# Reading a minibinder's interface with ATG10

The target is the ubiquitin-like-conjugating enzyme ATG10 from Strongyloididae, possibly a single domain of it: MSYLQKLLTRNFVVYFRMVTITLDEYSCQLEELVEVLNGYTNQHWTLINNNHYPIGKFEDVVIGKTNNMKMKRIVEIHYDIIYSLPKIWFNFYTLDWRRLTTDEIFNSGFINEAISIQLKSIPTFIITSAENPITNEPFYHFHACKTEKIMKNKETFLLRWLSFFGMYIGLNYDILFLTELINSYAKNII

The starting design is a 93-residue minibinder: RKKWTPKERAAAEAQYLAEWLDMLFDAVALDVFEEVKGRGDVSPDDFLDMIKKQVRAQFEQFLKAMGDDKAKMREVNRKVIARRAGELSELLN

The binder's first helix lies across a largely hydrophobic target surface that includes Phe12, Phe16, Ile150 and Phe164, and forms salt bridges with target Lys146, Lys152, Arg160 and Glu180. Its second helix reaches target Gln118, the following loop meets target Ile175, and its third helix rests against target Phe12 and Tyr15.

All structures and outcomes here are computed, and only experiments could confirm them. Each trial edits the binder and is compared with the baseline, the best design so far.

## The helices along the target surface

Should we prioritize Glu19Ile + Val36Leu + Leu88Ser when choosing binders to make? No; predicted binding falls. In the baseline, binder Glu19 pairs with target Arg160, and binder Leu88 sits against target Phe12 and Tyr15, while binder Val36 has no steady contact. Losing a charge pair and shrinking a hydrophobic side chain could both hurt, but the variant cannot be placed reliably, so the cause stays open.

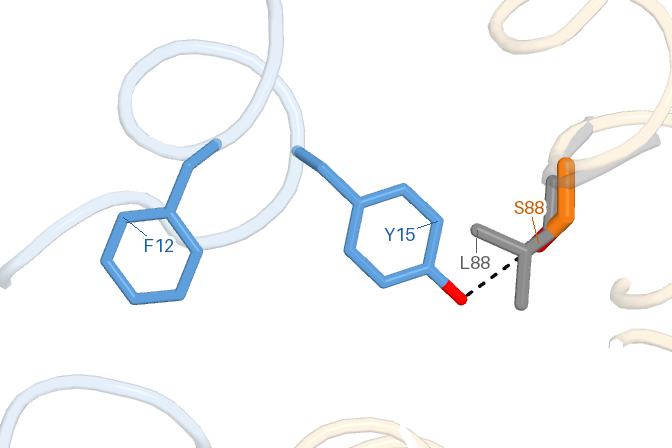
Leu88Ser is shown beside target Phe12 and Tyr15, with the old side chain gray, the new one orange and target residues blue. Dashes in these pictures mark polar contacts in a single prediction; the description keeps to bonds found in a majority of the models.

Would Arg9Val + Asp26Tyr + Leu30Tyr compromise the binder's hold? Yes, severely, according to the prediction. Along the first helix, Arg9 and Asp26 form salt bridges with target Glu180 and Lys152, respectively, and Leu30 nestles among target Phe12, Phe16, Lys149 and Ile150. The edits remove those charges and add rings that may crowd the surface, though no trustworthy structure confirms this.

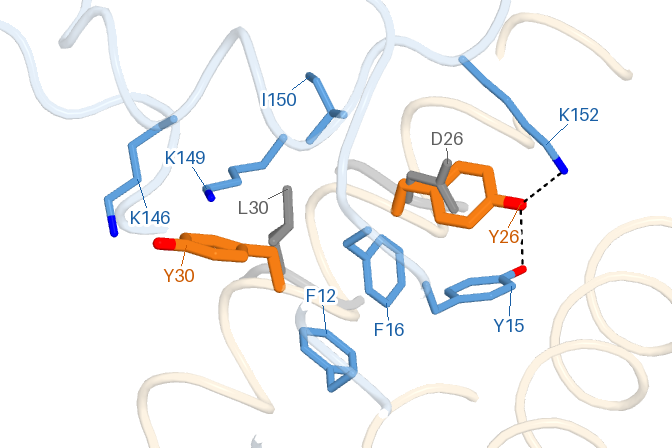
Asp26Tyr and Leu30Tyr appear with target Phe12, Phe16, Ile150 and Lys152.

Is it true that Gln58Ser favors binding? No; computed binding is about the same. On the second helix, serine keeps glutamine's hydrogen bond to target Gln118 but gives up the packing against it, which suggests that this packing adds little.

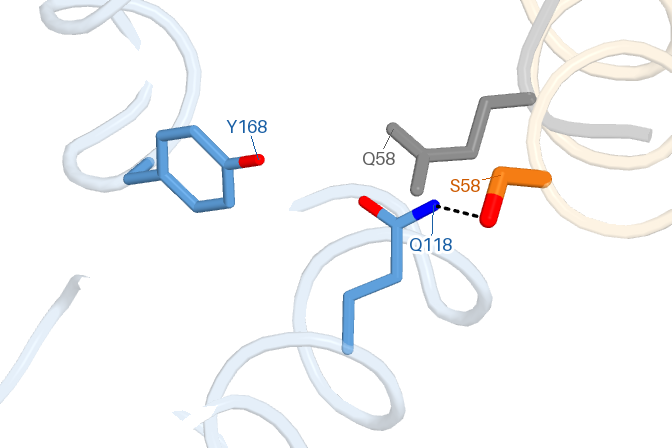
Gln58Ser is drawn with target Gln118 and Tyr168.

Might Glu19Phe + Phe25Arg + Asp26Phe bind more poorly? Yes, much poorer binding is expected. Phenylalanines cannot replace the salt bridges to target Arg160 and Lys152. Binder Phe25 has no consistent target partner, so arginine there might act through the binder's own fold. With the variant's placement uncertain, both explanations are inferences.

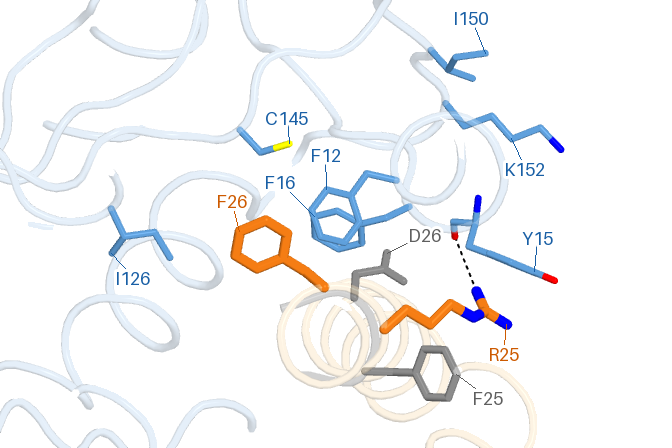
Asp26Phe and Phe25Arg appear with target Phe12, Phe16, Ile150 and Lys152.

Is Met23Leu + Phe33Thr + Lys37His a gain, a loss or neutral? A large predicted loss. Binder Met23 lies against target Ile150, Met151 and Phe164, and binder Phe33 against target Thr9 and Phe12; binder Lys37 only grazes the target's N-terminal end. Branched leucine may fit less well than flexible methionine, and threonine covers less than a ring, but the modelled complex is too uncertain to tell.

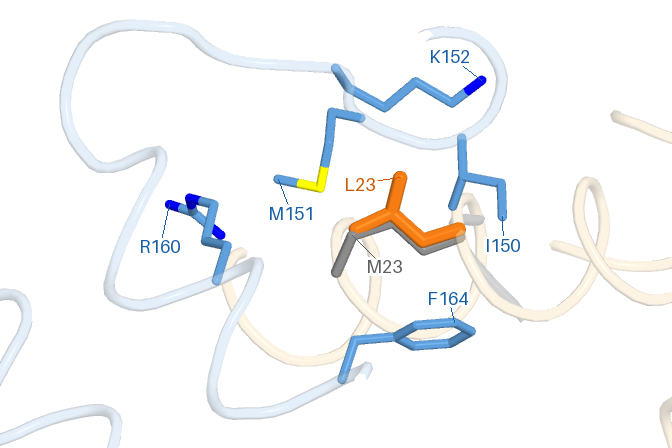
Met23Leu, with the variant laid onto the baseline's pose, is shown near target Ile150, Met151 and Phe164.

## Around target Ile175

Does Pro44Lys + Met66Gln + Gly67Thr deserve priority? Yes; predicted binding rises greatly, and this becomes the baseline. In the binder's loop, Met66 simply leaned on target Ile175, whereas glutamine hydrogen-bonds to the backbone of target Tyr173 and Ile175. Threonine at 67, where glycine had no steady contact, packs against target Asp174 and hydrogen-bonds to it through both backbone and side chain.

Elsewhere, binder Leu17 now meets target Ile175, and binder Trp20 bonds to the backbone of target Ser163. Position 44 has no steady contact before or after, so the loop's new polar pairing is the likeliest explanation, although the edits arrive together.

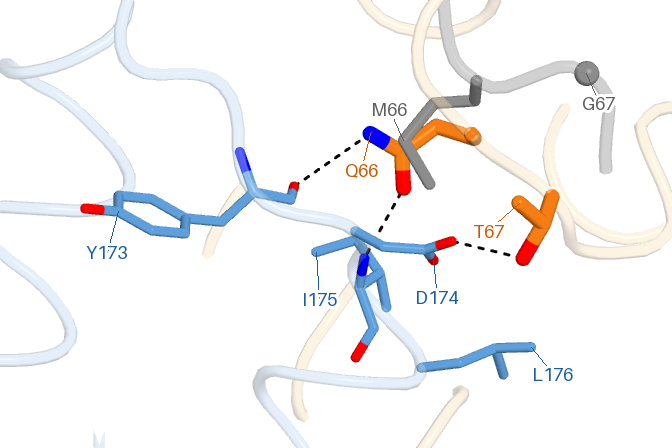
Met66Gln and Gly67Thr are drawn with target Tyr173, Asp174, Ile175 and Leu176.

Is Tyr16Glu + Glu19Val + Gly38Ser likely to loosen the hold? Yes, the modelled hold is far weaker. Binder Tyr16 packs against target Arg160, Ile175, Leu178 and Ile182 and hydrogen-bonds to target Ser163. Glutamate there engages only Arg160, taking over the salt bridge from position 19, where valine now touches target Met151. Binder Ser38 finds no lasting partner.

The binder also shifts, and its Trp4 leaves target Thr179 and Asn183. A charge may suit position 16's hydrophobic surroundings poorly, but this trial cannot assign the blame.

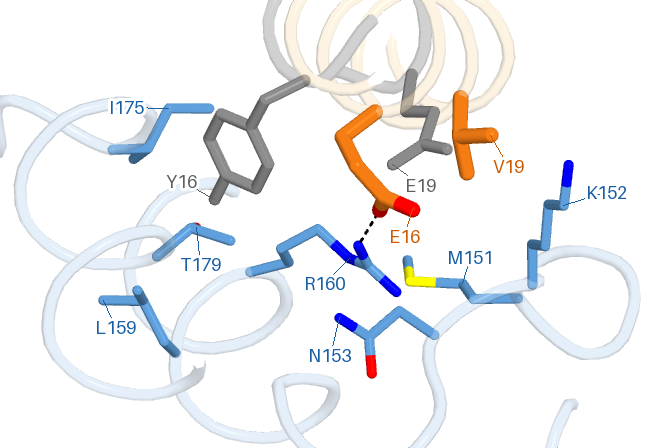
Tyr16Glu and Glu19Val appear with target Met151, Arg160, Ile175 and Thr179.

True or false: would Tyr16Thr favor binding? True; predicted binding improves, and the edit joins the baseline. Threonine gives up tyrosine's contacts with target Arg160, Ser163 and Ile182, keeps target Ile175 and Leu178, and adds packing and a hydrogen bond with target Thr179. Its methyl and hydroxyl groups seem to suit this mixed surface, even though binder Trp20 loses touch with target Ile175.

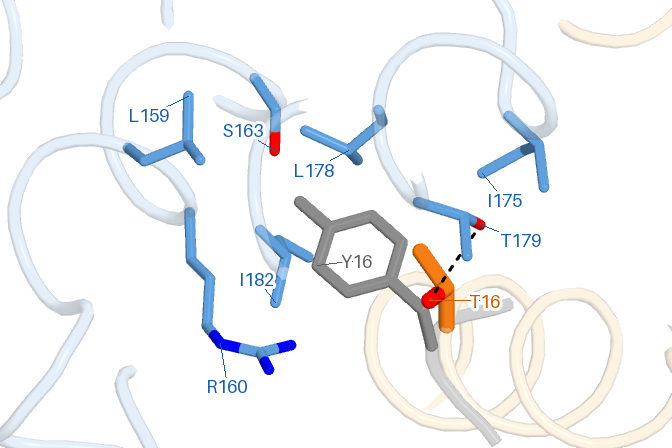
Tyr16Thr is shown among target Arg160, Ser163, Ile175, Leu178 and Thr179.

Should we expect Asp68Gly to bind more poorly? No; similar binding is predicted, and the baseline stays. This loop position loses most of its contact with target Leu176, and small contacts come and go elsewhere. The aspartate side chain appears dispensable.

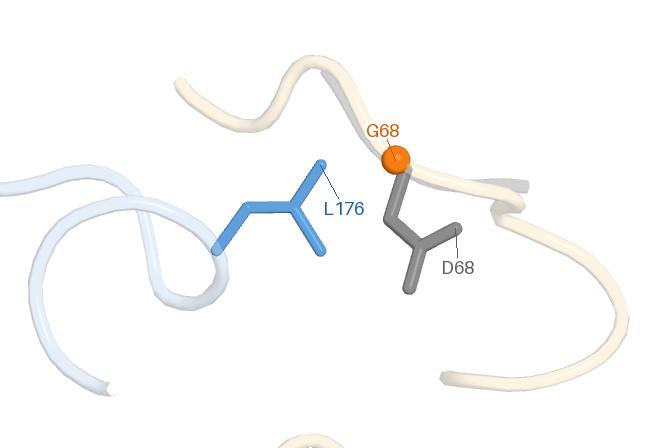
Asp68Gly is drawn beside target Leu176.

## The flanking helices and the patch at target Lys152

Would you call Leu91Thr a gain, a loss or neutral? Neutral, as computed. Near the end of the third helix, threonine preserves both the packing against target Asn11 and Tyr15 and the backbone hydrogen bond to Asn11. Leucine's larger hydrophobic surface seems unnecessary.

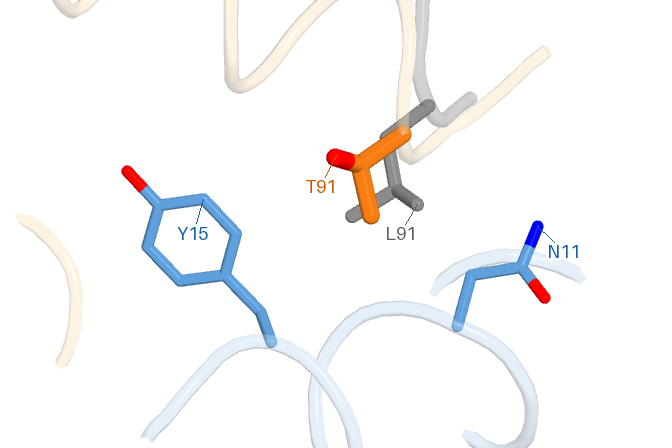
Leu91Thr appears with target Asn11 and Tyr15.

Should Gln54Phe move up our list? There is no particular reason; predicted binding hardly changes. Glutamine on the second helix only brushes target Gln118 and Ile122, and phenylalanine settles against neither. A hydrophobic ring presumably offers little without a surface to cover.

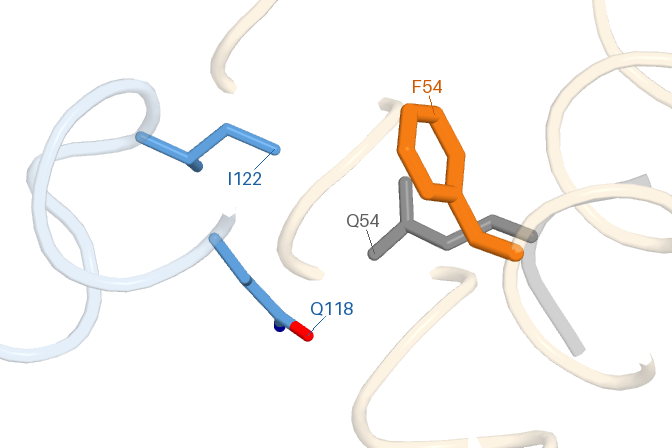
Gln54Phe is shown with target Gln118 and Ile122.

Would Lys2Gly + Asp26Ile + Lys44His compromise the hold? Yes, the predicted loss is large. Both binder lysines barely reach the target, whereas Asp26 packs against target Phe16 and Ile150 and pairs with target Lys152. That makes the loss of a polar group at 26 the natural suspect, but the edit is not isolated and the variant has no dependable pose.

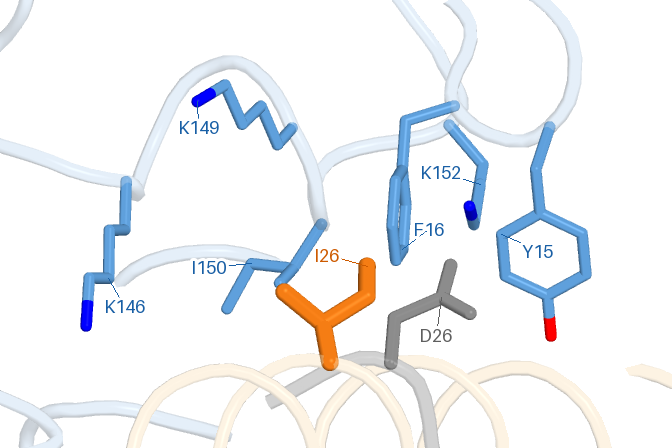
Asp26Ile, with the variant laid onto the baseline's pose, is drawn near target Phe16, Ile150 and Lys152.

Is it true that Asp26Asn favors binding? No; computed binding is essentially unaffected, and aspartate stays. Asparagine keeps the packing against target Phe16 and Ile150 and trades the salt bridge for a hydrogen bond to that isoleucine's backbone. Meanwhile, binder Asp22 picks up target Lys152. The charge at 26 therefore seems replaceable, at least when the shape is kept and a neighbor can compensate.

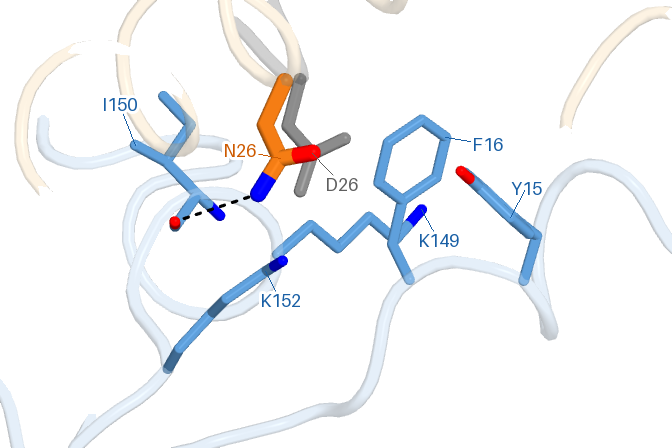
Asp26Asn appears beside target Phe16, Ile150 and Lys152.

## The loop, the hydrophobic center and the rim

Might Gln66Asn bind more poorly? Yes, poorer binding is expected. Asparagine has the same amide on a side chain one carbon shorter. It still packs against target Asp174, but bonds to that residue's backbone in place of those of target Tyr173 and Ile175. This single edit suggests that glutamine's reach matters along with its polarity.

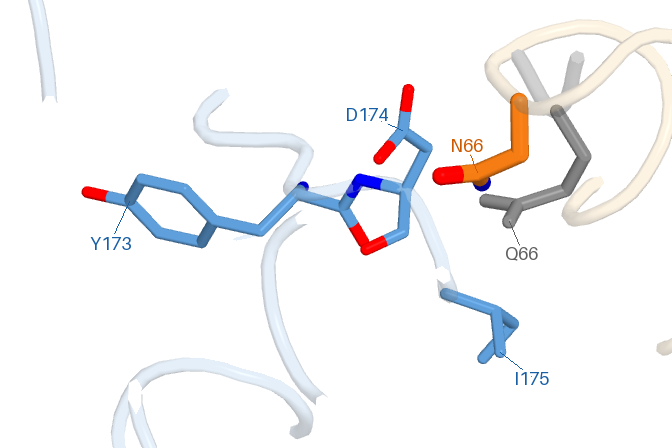
Gln66Asn is shown with target Tyr173, Asp174 and Ile175.

Where does Leu91Ala belong: gain, loss or neutral? Neutral, in the prediction. Alanine still touches target Tyr15 but loses the packing and hydrogen bond with target Asn11, which binder Leu92 now contacts. Like the threonine variant, it points to a tolerant position.

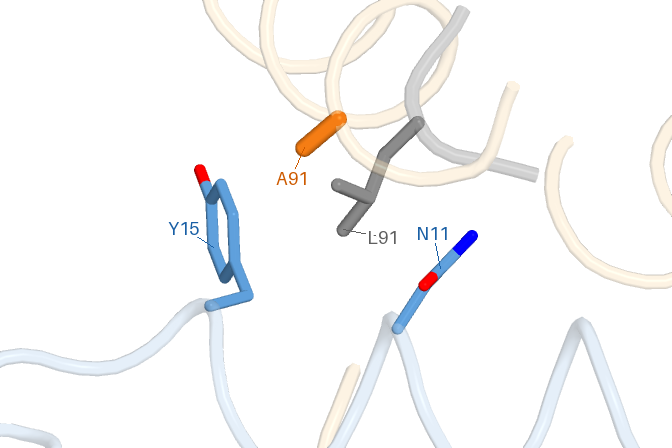
Leu91Ala is drawn beside target Asn11 and Tyr15.

Should we prioritize Trp4Leu + Trp20Phe + Gln54Arg? Not especially; expected binding is about the same. Leucine at 4 loses most of tryptophan's contact with target Thr179 and Asn183, and arginine at 54 only skims target Ile122. Phenylalanine at 20 cannot hydrogen-bond to target Ser163, but still covers target Phe164 and Met167 and adds Ile175. An aromatic ring may be enough there, although the edits could offset one another.

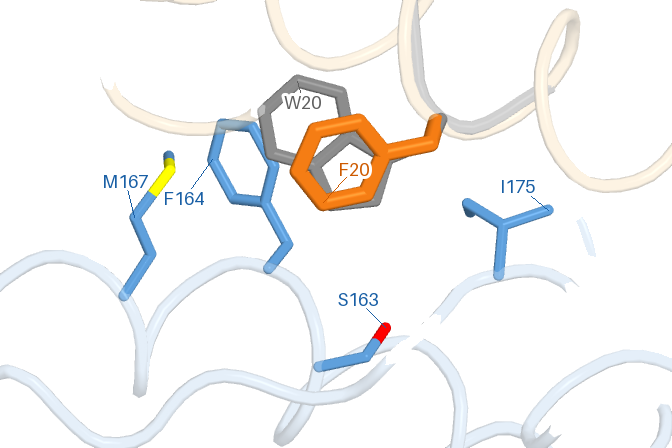
Trp20Phe appears among target Ser163, Phe164, Met167 and Ile175.

Is Arg9Thr likely to weaken the hold? Unlikely; the modelled hold stays about level. The salt bridge to target Glu180 disappears, and threonine finds no steady replacement. Perhaps water competes well for this charge pair. The result also hints that the earlier Arg9Val combination suffered mainly from its tyrosines.

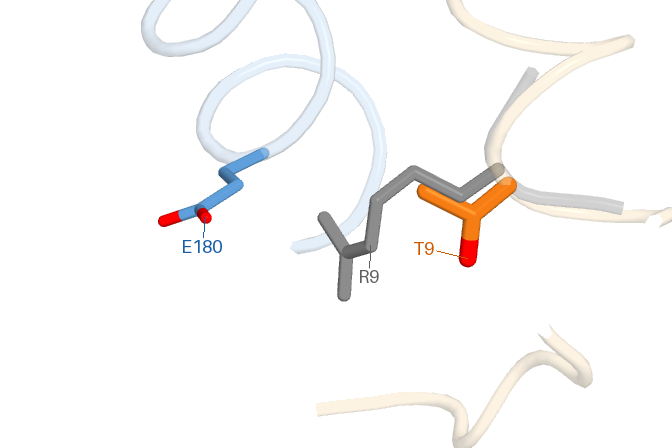
Arg9Thr is shown with target Glu180.

## The whole interface

The best design of the series carries Tyr16Thr + Pro44Lys + Met66Gln + Gly67Thr and is predicted to bind far better than the start, with a confidently modelled interface.

Its sequence is: RKKWTPKERAAAEAQTLAEWLDMLFDAVALDVFEEVKGRGDVSKDDFLDMIKKQVRAQFEQFLKAQTDDKAKMREVNRKVIARRAGELSELLN

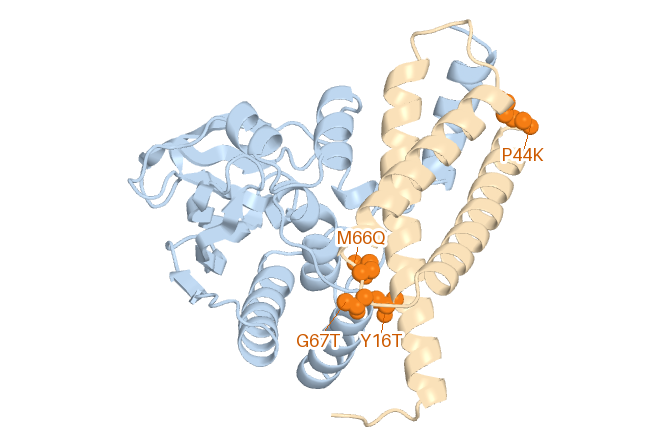
The whole final complex is shown with the target pale blue, the binder pale orange and the side chains that differ from the start as orange spheres.

What, then, does this target want? The predictions favor a binder loop that hydrogen-bonds along target Tyr173 to Ile175, with glutamine preferred to asparagine at 66 and threonine at 67, though the latter is never tested alone. At binder position 16, they favor threonine over tyrosine, combining hydrophobic contact with a bond to target Thr179.

The favored designs also keep an aromatic residue at 20 and methionine at 23 against target Phe164, hydrophobic residues at 30, 33 and 88 around target Phe12 and Phe16, and glutamate at 19 facing target Arg160. That evidence comes from combined edits and is less certain. Binder position 26 accepts aspartate or asparagine, while 9, 54, 58, 68 and 91 tolerate the single edits tried.

The predictions argue against shortening binder Gln66, and against combinations that put hydrophobic or bulky side chains at 19 or 26, place a negative charge at 16, or trim the binder's hydrophobic cover of target Phe12.